Target, a DNA-packaging protein from Bacillota: MMLELVRKALRVDGPDHDEEIQGLIAAARADLALSGVALEKAQSDDDPLIERAIITYCRAEFDYADQATDKLRQSYEMLKRHLTLSEEYRGGSS

Starting binder, an 87-residue minibinder: DEKERKKRRKRMKKVLKLLEKILKKAKKLAKELGEDTKSIEKFNRKVEEIFSKFDEDGGNEDETYEEVYKLLVKLLKLLIRLEKKKQ

The site follows a target helix from acidic Glu19 and Glu20, across small Gly23, Ala26, Ala27 and Ala30, to Leu34. Target Leu39 and Gln43 lie at one end, and Glu61 through Tyr64 at the other. The binder meets this surface with its first and third helices. All structures and binding outcomes here are computational estimates, and none has been measured.

Substitutions are always in the binder, and each variant is built on and compared with the incumbent, the best design so far.

## Variant 1

Valine 15, which grazes target Ala27 from the first helix, changes to isoleucine. Predicted binding is stronger, and this becomes the incumbent. Ile15 still only grazes Ala27, but binder Leu76 gains target Ala26 while other contacts shift. The extra methyl group may subtly reseat the helices.

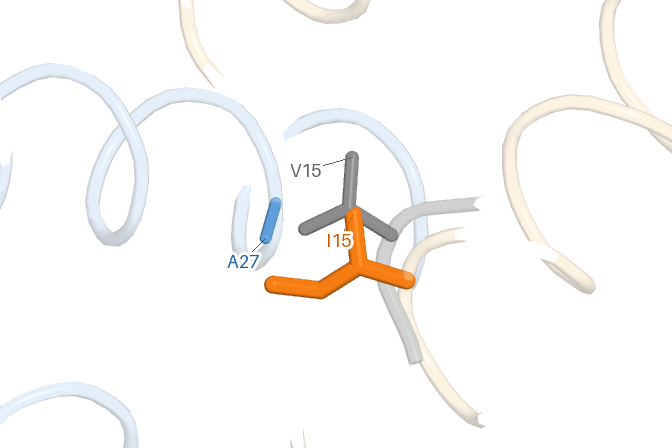
Valine 15 to isoleucine beside Ala27, with the old side chain gray, the new one orange and the target blue. Throughout, dashed lines are the polar contacts of just the one model drawn; the text follows the consensus of the predictions, so the two can differ.

## Variant 2

The substitutions are arginine 8 to threonine, leucine 18 to glutamate and tyrosine 69 to arginine. Arg8 has no stable partner, Leu18 lies against target Ala27 and Asp31, and Tyr69 against target Glu20 and Gly23. The variant ranks far lower. No reliable complex emerges; placing a carboxylate beside Asp31 is one plausible cause.

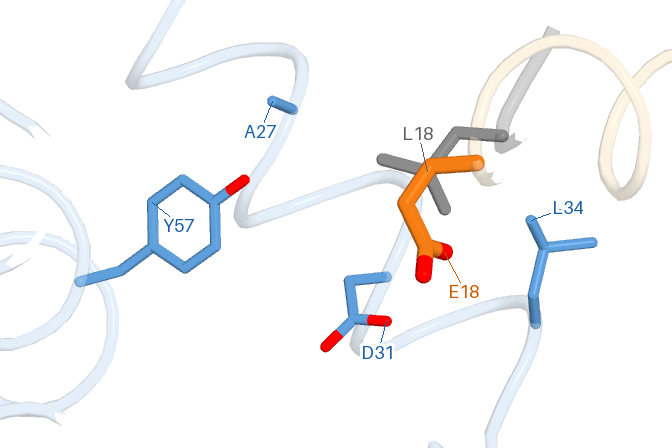
Leucine 18 to glutamate, overlaid on the earlier pose near target Ala27, Asp31 and Leu34.

## Variant 3

Arginine 8 becomes glutamine, and arginine 11 becomes glutamate. Arg11 forms a salt bridge with target Glu20 and a hydrogen bond to the Glu61 backbone. Predicted binding is much weaker. The binder's placement becomes uncertain, plausibly because positive charge is removed and reversed opposite an acidic patch.

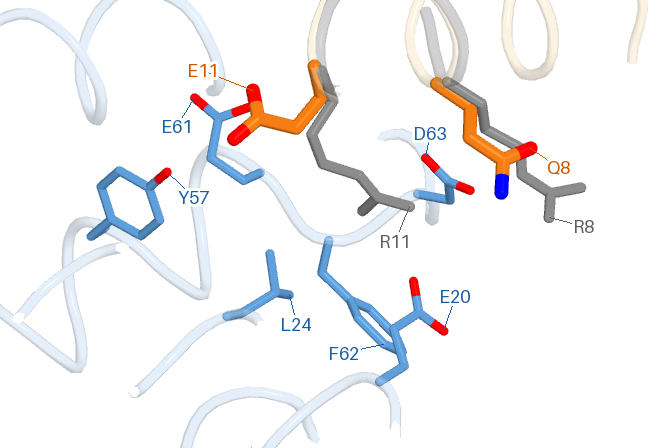
Arginine 11 to glutamate and arginine 8 to glutamine, overlaid on the earlier pose near target Glu20, Glu61 and Asp63.

## Variant 4

Leucine 18 to glutamate returns, with lysine 70 to asparagine and leucine 76 to lysine. On the third helix, Lys70 brushes target Glu19, and Leu76 covers target Ala26, Arg29 and Ala30. The combination is computed to be highly unfavorable. No dependable pose results, perhaps because both leucines give way to charges near like-charged target residues.

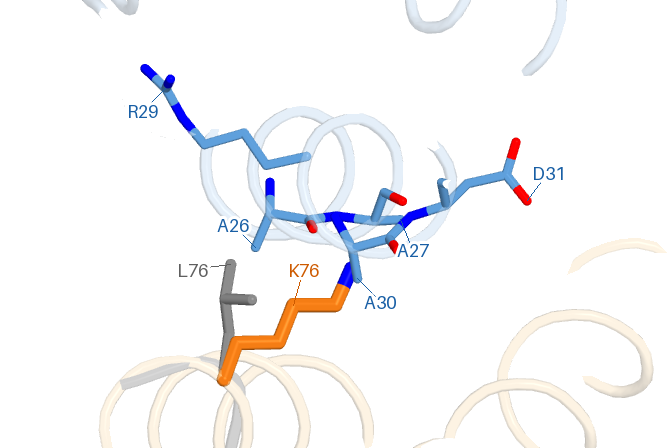
Leucine 76 to lysine, overlaid on the earlier pose near target Ala26, Arg29 and Ala30.

## Variant 5

This variant combines isoleucine 22 to methionine, lysine 25 to arginine and leucine 76 to phenylalanine. Ile22 contacts target Ala30, Lys25 skims target Leu34, and Leu76 spans target Ala26, Arg29 and Ala30. Predicted binding is greatly improved, and all three carry forward. Met22 keeps Ala30, Arg25 settles against Leu34, and Phe76 trades Ala26 for Gln43. Larger side chains may fill this end better, though their separate contributions are unknown.

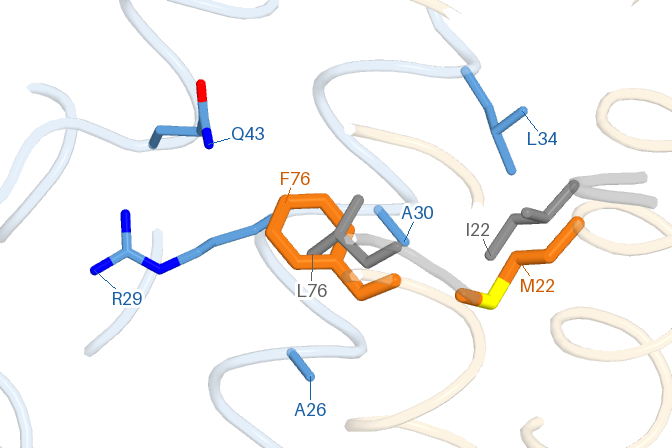
Leucine 76 to phenylalanine and isoleucine 22 to methionine, with target Arg29, Ala30, Leu34 and Gln43.

## Variant 6

Lysine 7 changes to arginine and arginine 8 to lysine. Lys7 grazes target Ala65 and Asp66, while Arg8 now pairs with target Asp63. The variant ranks lower. Arg7 finds no lasting partner, yet Lys8 keeps the salt bridge, so the contacts offer little explanation.

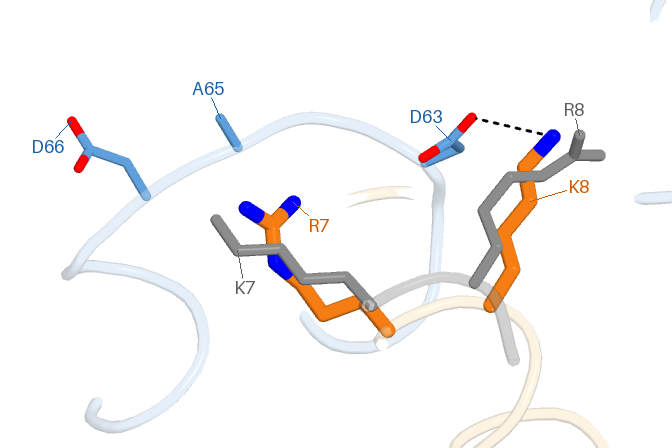
Lysine 7 to arginine and arginine 8 to lysine, near target Asp63, Ala65 and Asp66.

## Variant 7

Arginine 11 to glutamate is joined by isoleucine 15 to threonine and glutamate 66 to aspartate. Arg11 pairs with target Glu61 and Asp63, Ile15 brushes target Leu24 and Tyr57, and Glu66 adjoins target Glu19. Predicted binding is reduced. Glu11 gains a salt bridge to target Arg73 but faces Glu61, and Thr15 has no stable contact. The new pairing probably cannot repay those lost, including binder Lys14's with Glu61.

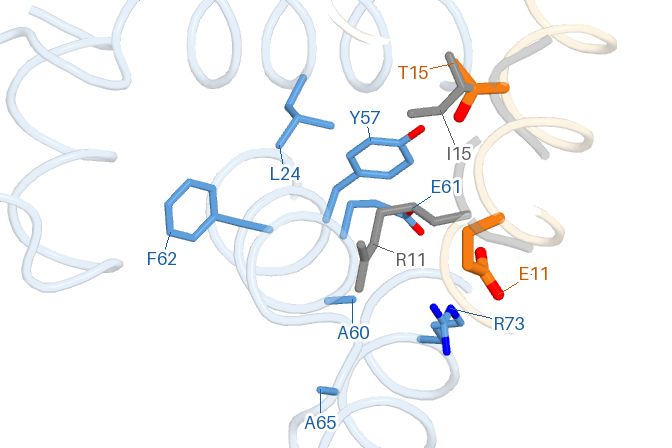
Arginine 11 to glutamate and isoleucine 15 to threonine, near target Leu24, Tyr57, Glu61 and Arg73.

## Variant 8

Lysine 7 to arginine reappears alongside leucine 72 to phenylalanine. Lys7 only skirts the target's Ala65 loop, and Leu72 rests on target Gly23 and Ala27. The pair is computed to be favorable and forms the new incumbent. The pose shifts: Phe72 covers target Ala26, Ala27 and Ala30, Arg7 meets target Tyr64, and binder Arg8 and Arg11 pair with target Glu20. A broad ring plausibly suits the flat alanine surface, although neither substitution is tested alone.

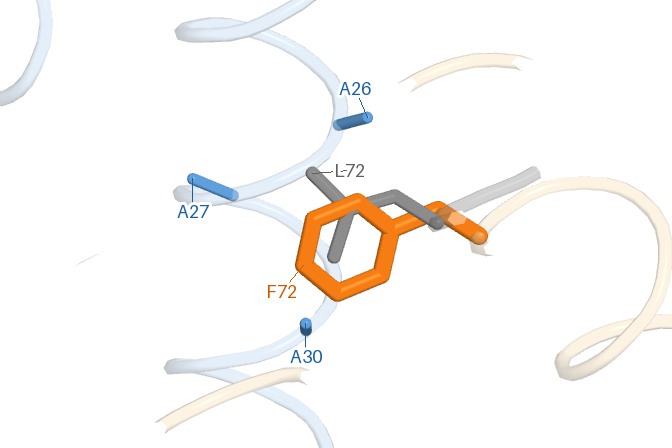
Leucine 72 to phenylalanine at target Ala26, Ala27 and Ala30, with the old binder overlaid on the new pose.

## Variant 9

Tyrosine 65 becomes phenylalanine, and isoleucine 80 becomes leucine. Tyr65 lies along target Glu19, Glu20 and Gly23, and Ile80 touches target Leu39. Predicted binding is far weaker. Leu80 keeps Leu39 and adds Gln43, whereas Phe65 disengages. The tyrosine hydroxyl may suit these acidic surroundings, though either substitution could be responsible.

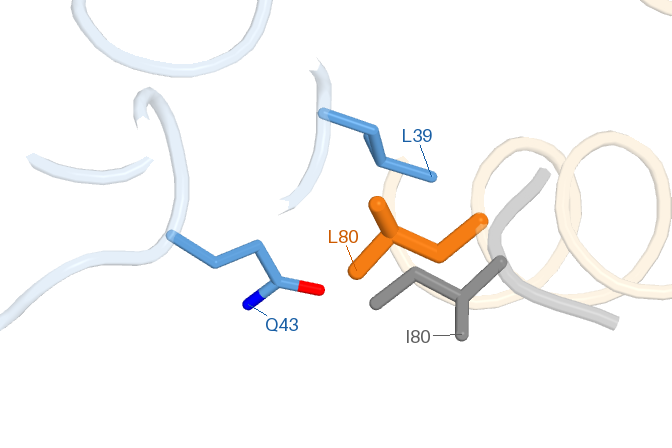
Isoleucine 80 to leucine at target Leu39 and Gln43, with the old binder overlaid on the new pose.

## Variant 10

Lysine 21, lying against target Leu34, changes to glutamine. Predicted binding is essentially unchanged, and the incumbent stays. Gln21 keeps the contact, suggesting that the side chain's carbon stem matters more than its charge.

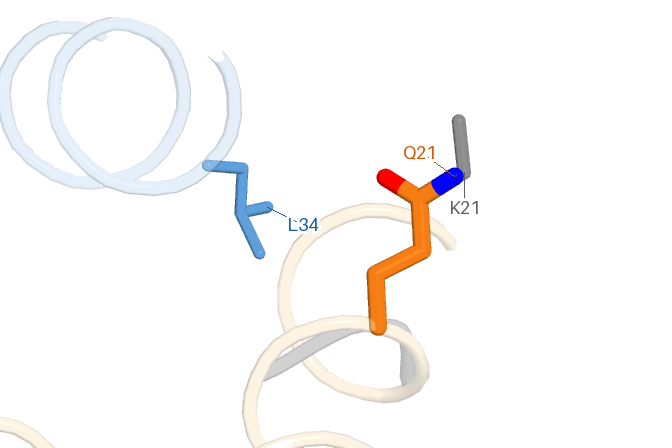
Lysine 21 to glutamine beside target Leu34.

## Variant 11

The substitutions are leucine 19 to isoleucine, arginine 25 to lysine and tyrosine 65 to phenylalanine. Leu19 has no stable target partner, Arg25 now touches target Leu39 and hydrogen-bonds to the Ala33 backbone, and Tyr65 borders target Glu19 and Glu20. This set ranks far lower. No trustworthy pose is found, possibly because polar groups are altered at both ends of the interface.

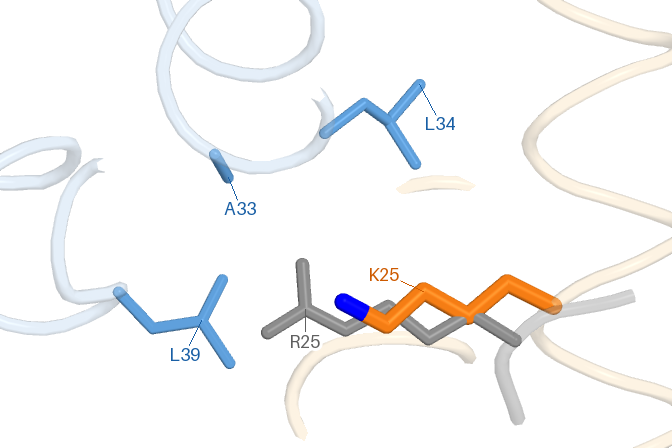
Arginine 25 to lysine near target Ala33, Leu34 and Leu39.

## Variant 12

Glutamate 83, which meets target Leu39 late in the third helix, becomes glutamine. Predicted binding is sharply reduced. Gln83 still touches Leu39, but binder Arg8, Ile15 and Lys21 lose contacts. The charge may matter indirectly; the local contacts do not explain so large a drop.

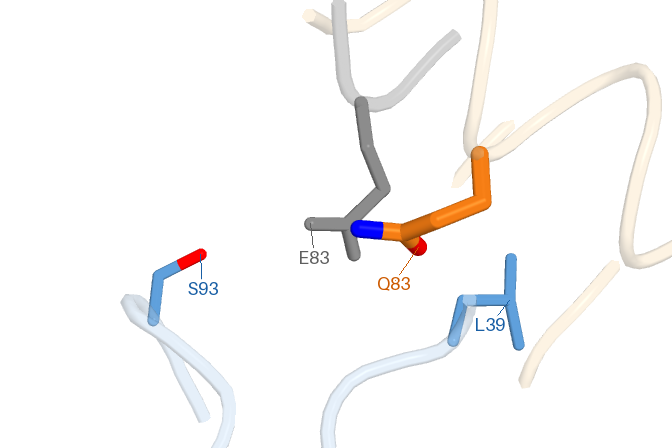
Glutamate 83 to glutamine near target Leu39 and Ser93.

## Variant 13

Lysine 27, a first-helix residue without a stable target contact, changes to glutamate. The variant ranks about level and is not kept. Glu27 also stays clear of the target, which probably explains why the charge reversal is tolerated.

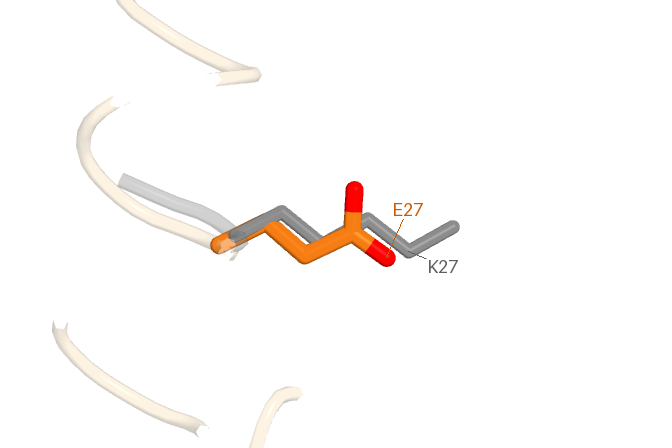
Lysine 27 to glutamate, with no target residue close enough to draw.

## Variant 14

Arginine 11 to isoleucine comes with leucine 18 to isoleucine and aspartate 62 to asparagine. Arg11 links target Glu20 and Glu61, Leu18 contacts target Ala27 and Asp31, and Asp62 adjoins target Glu19. The set is computed to be unfavorable. Ile11 turns to target Leu24 and Phe62, Ile18 trades Asp31 for Ala30, and Asn62 stays by Glu19. The nonpolar contacts may not compensate for Arg11's polar ones, even with binder Arg7 now pairing with Glu20.

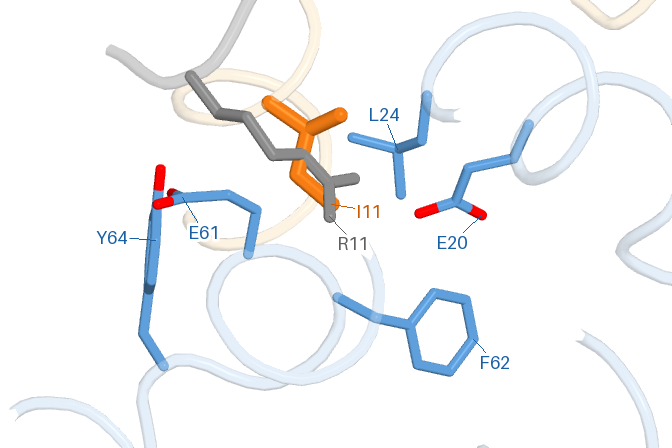
Arginine 11 to isoleucine among target Glu20, Leu24, Glu61 and Phe62.

## Variant 15

Arginine 8, salt-bridged to target Glu20, changes to lysine, this time alone. Predicted binding holds about steady, and the incumbent remains. Lys8 loses the bridge, which appears dispensable, perhaps because binder Arg11 also pairs with Glu20.

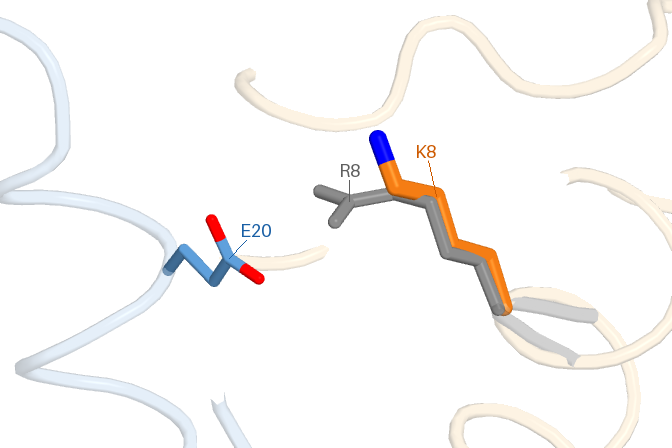
Arginine 8 to lysine near target Glu20.

## Variant 16

Aspartate 55, on the second helix with no stable target partner, becomes asparagine. The ranking hardly moves, so Asp55 stays. Asn55 finds no partner either, consistent with a position outside the interface.

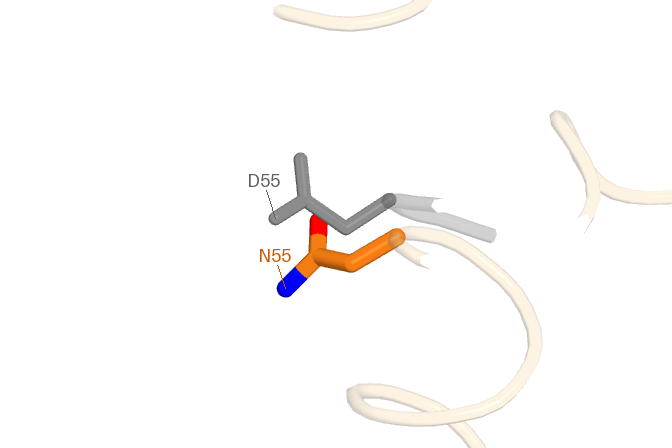
Aspartate 55 to asparagine, with no target residue close enough to draw.

## Variant 17

Tyrosine 65 to phenylalanine accompanies phenylalanine 76 to isoleucine and glutamine 87 to arginine. Tyr65 covers target Glu19, Glu20 and Gly23; Phe76 now reaches target Arg29, Ala30, Ala33, Leu39, Ala42 and Gln43; terminal Gln87 is free. Predicted binding is much weaker. Ile76 retains only Gln43, Phe65 loses Gly23, and Arg87 stays unengaged. Isoleucine is probably too small for this hollow, but Phe65, present in two earlier large losses, may share the blame.

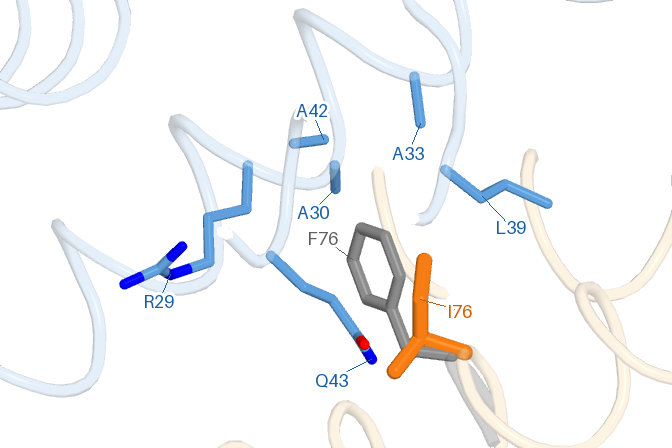
Phenylalanine 76 to isoleucine among target Arg29, Ala30, Ala33, Leu39, Ala42 and Gln43.

## Variant 18

Lysine 10, which makes no lasting target contact from the first helix, changes to arginine. Predicted binding is about the same, and the substitution is not adopted. Arg10 preserves the charge and gains no partner, so little seems to change.

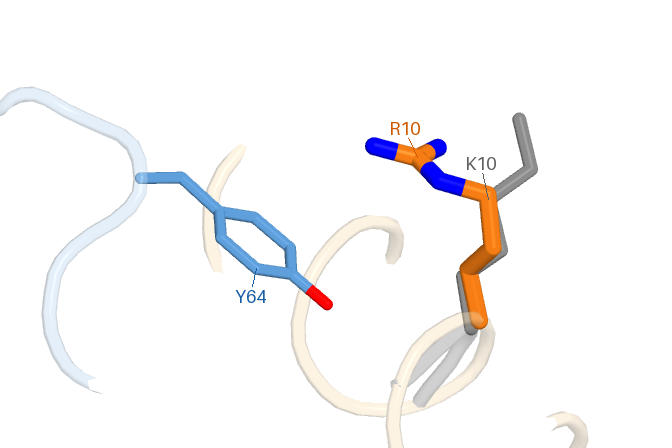
Lysine 10 to arginine near target Tyr64.

## Variant 19

Leucine 79, set against target Leu39, becomes glycine. The change is computed to be strongly unfavorable. The pose shifts, Gly79 only brushes target Ala33 and Leu34, and binder Arg11 loses its hold on target Glu61. Glycine likely leaves a cavity and may also loosen the helix.

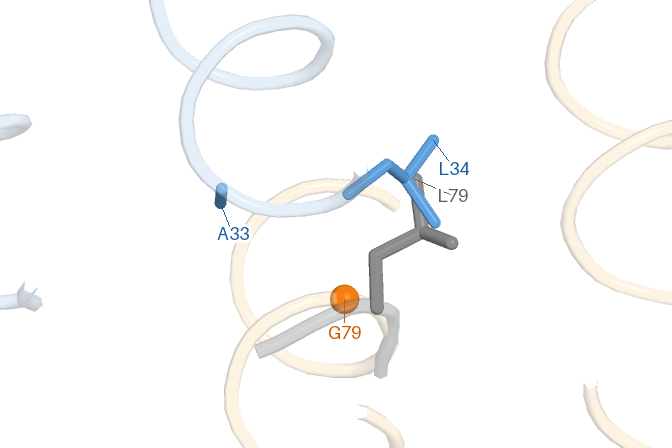
Leucine 79 to glycine near target Ala33 and Leu34, with the old binder overlaid on the new pose.

## The best design and what the predictions favor

Variant 8 is the best overall, with a confidently modelled interface and far stronger predicted binding than the start. It carries lysine 7 to arginine, valine 15 to isoleucine, isoleucine 22 to methionine, lysine 25 to arginine, leucine 72 to phenylalanine and leucine 76 to phenylalanine.

Final binder: DEKERKRRRKRMKKILKLLEKMLKRAKKLAKELGEDTKSIEKFNRKVEEIFSKFDEDGGNEDETYEEVYKLFVKLFKLLIRLEKKKQ

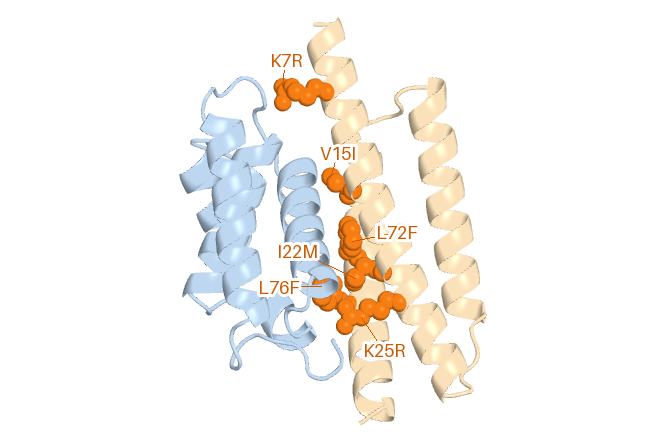
The final complex, with the target pale blue, the binder pale orange and side chains differing from the start as orange spheres.

The predictions favor large nonpolar side chains over the target's alanine-rich face: binder Ile15, Leu18, Met22 and Phe72, with Phe76 and Leu79 extending toward target Leu39. At the acidic end, they favor binder Arg11 between target Glu20 and Glu61, and Tyr65 beside target Glu19. At the other end, they favor keeping binder Arg25 and Glu83.

Only positions 15, 79 and 83 show an effect in isolation; the other preferences are inferred from combined substitutions. Binder positions 8, 10, 21, 27 and 55 tolerate the single changes tried. The modelled results argue against charges at 18 or 76, smaller side chains at 76 or 79, replacing Arg11, removing the Tyr65 hydroxyl and neutralizing Glu83.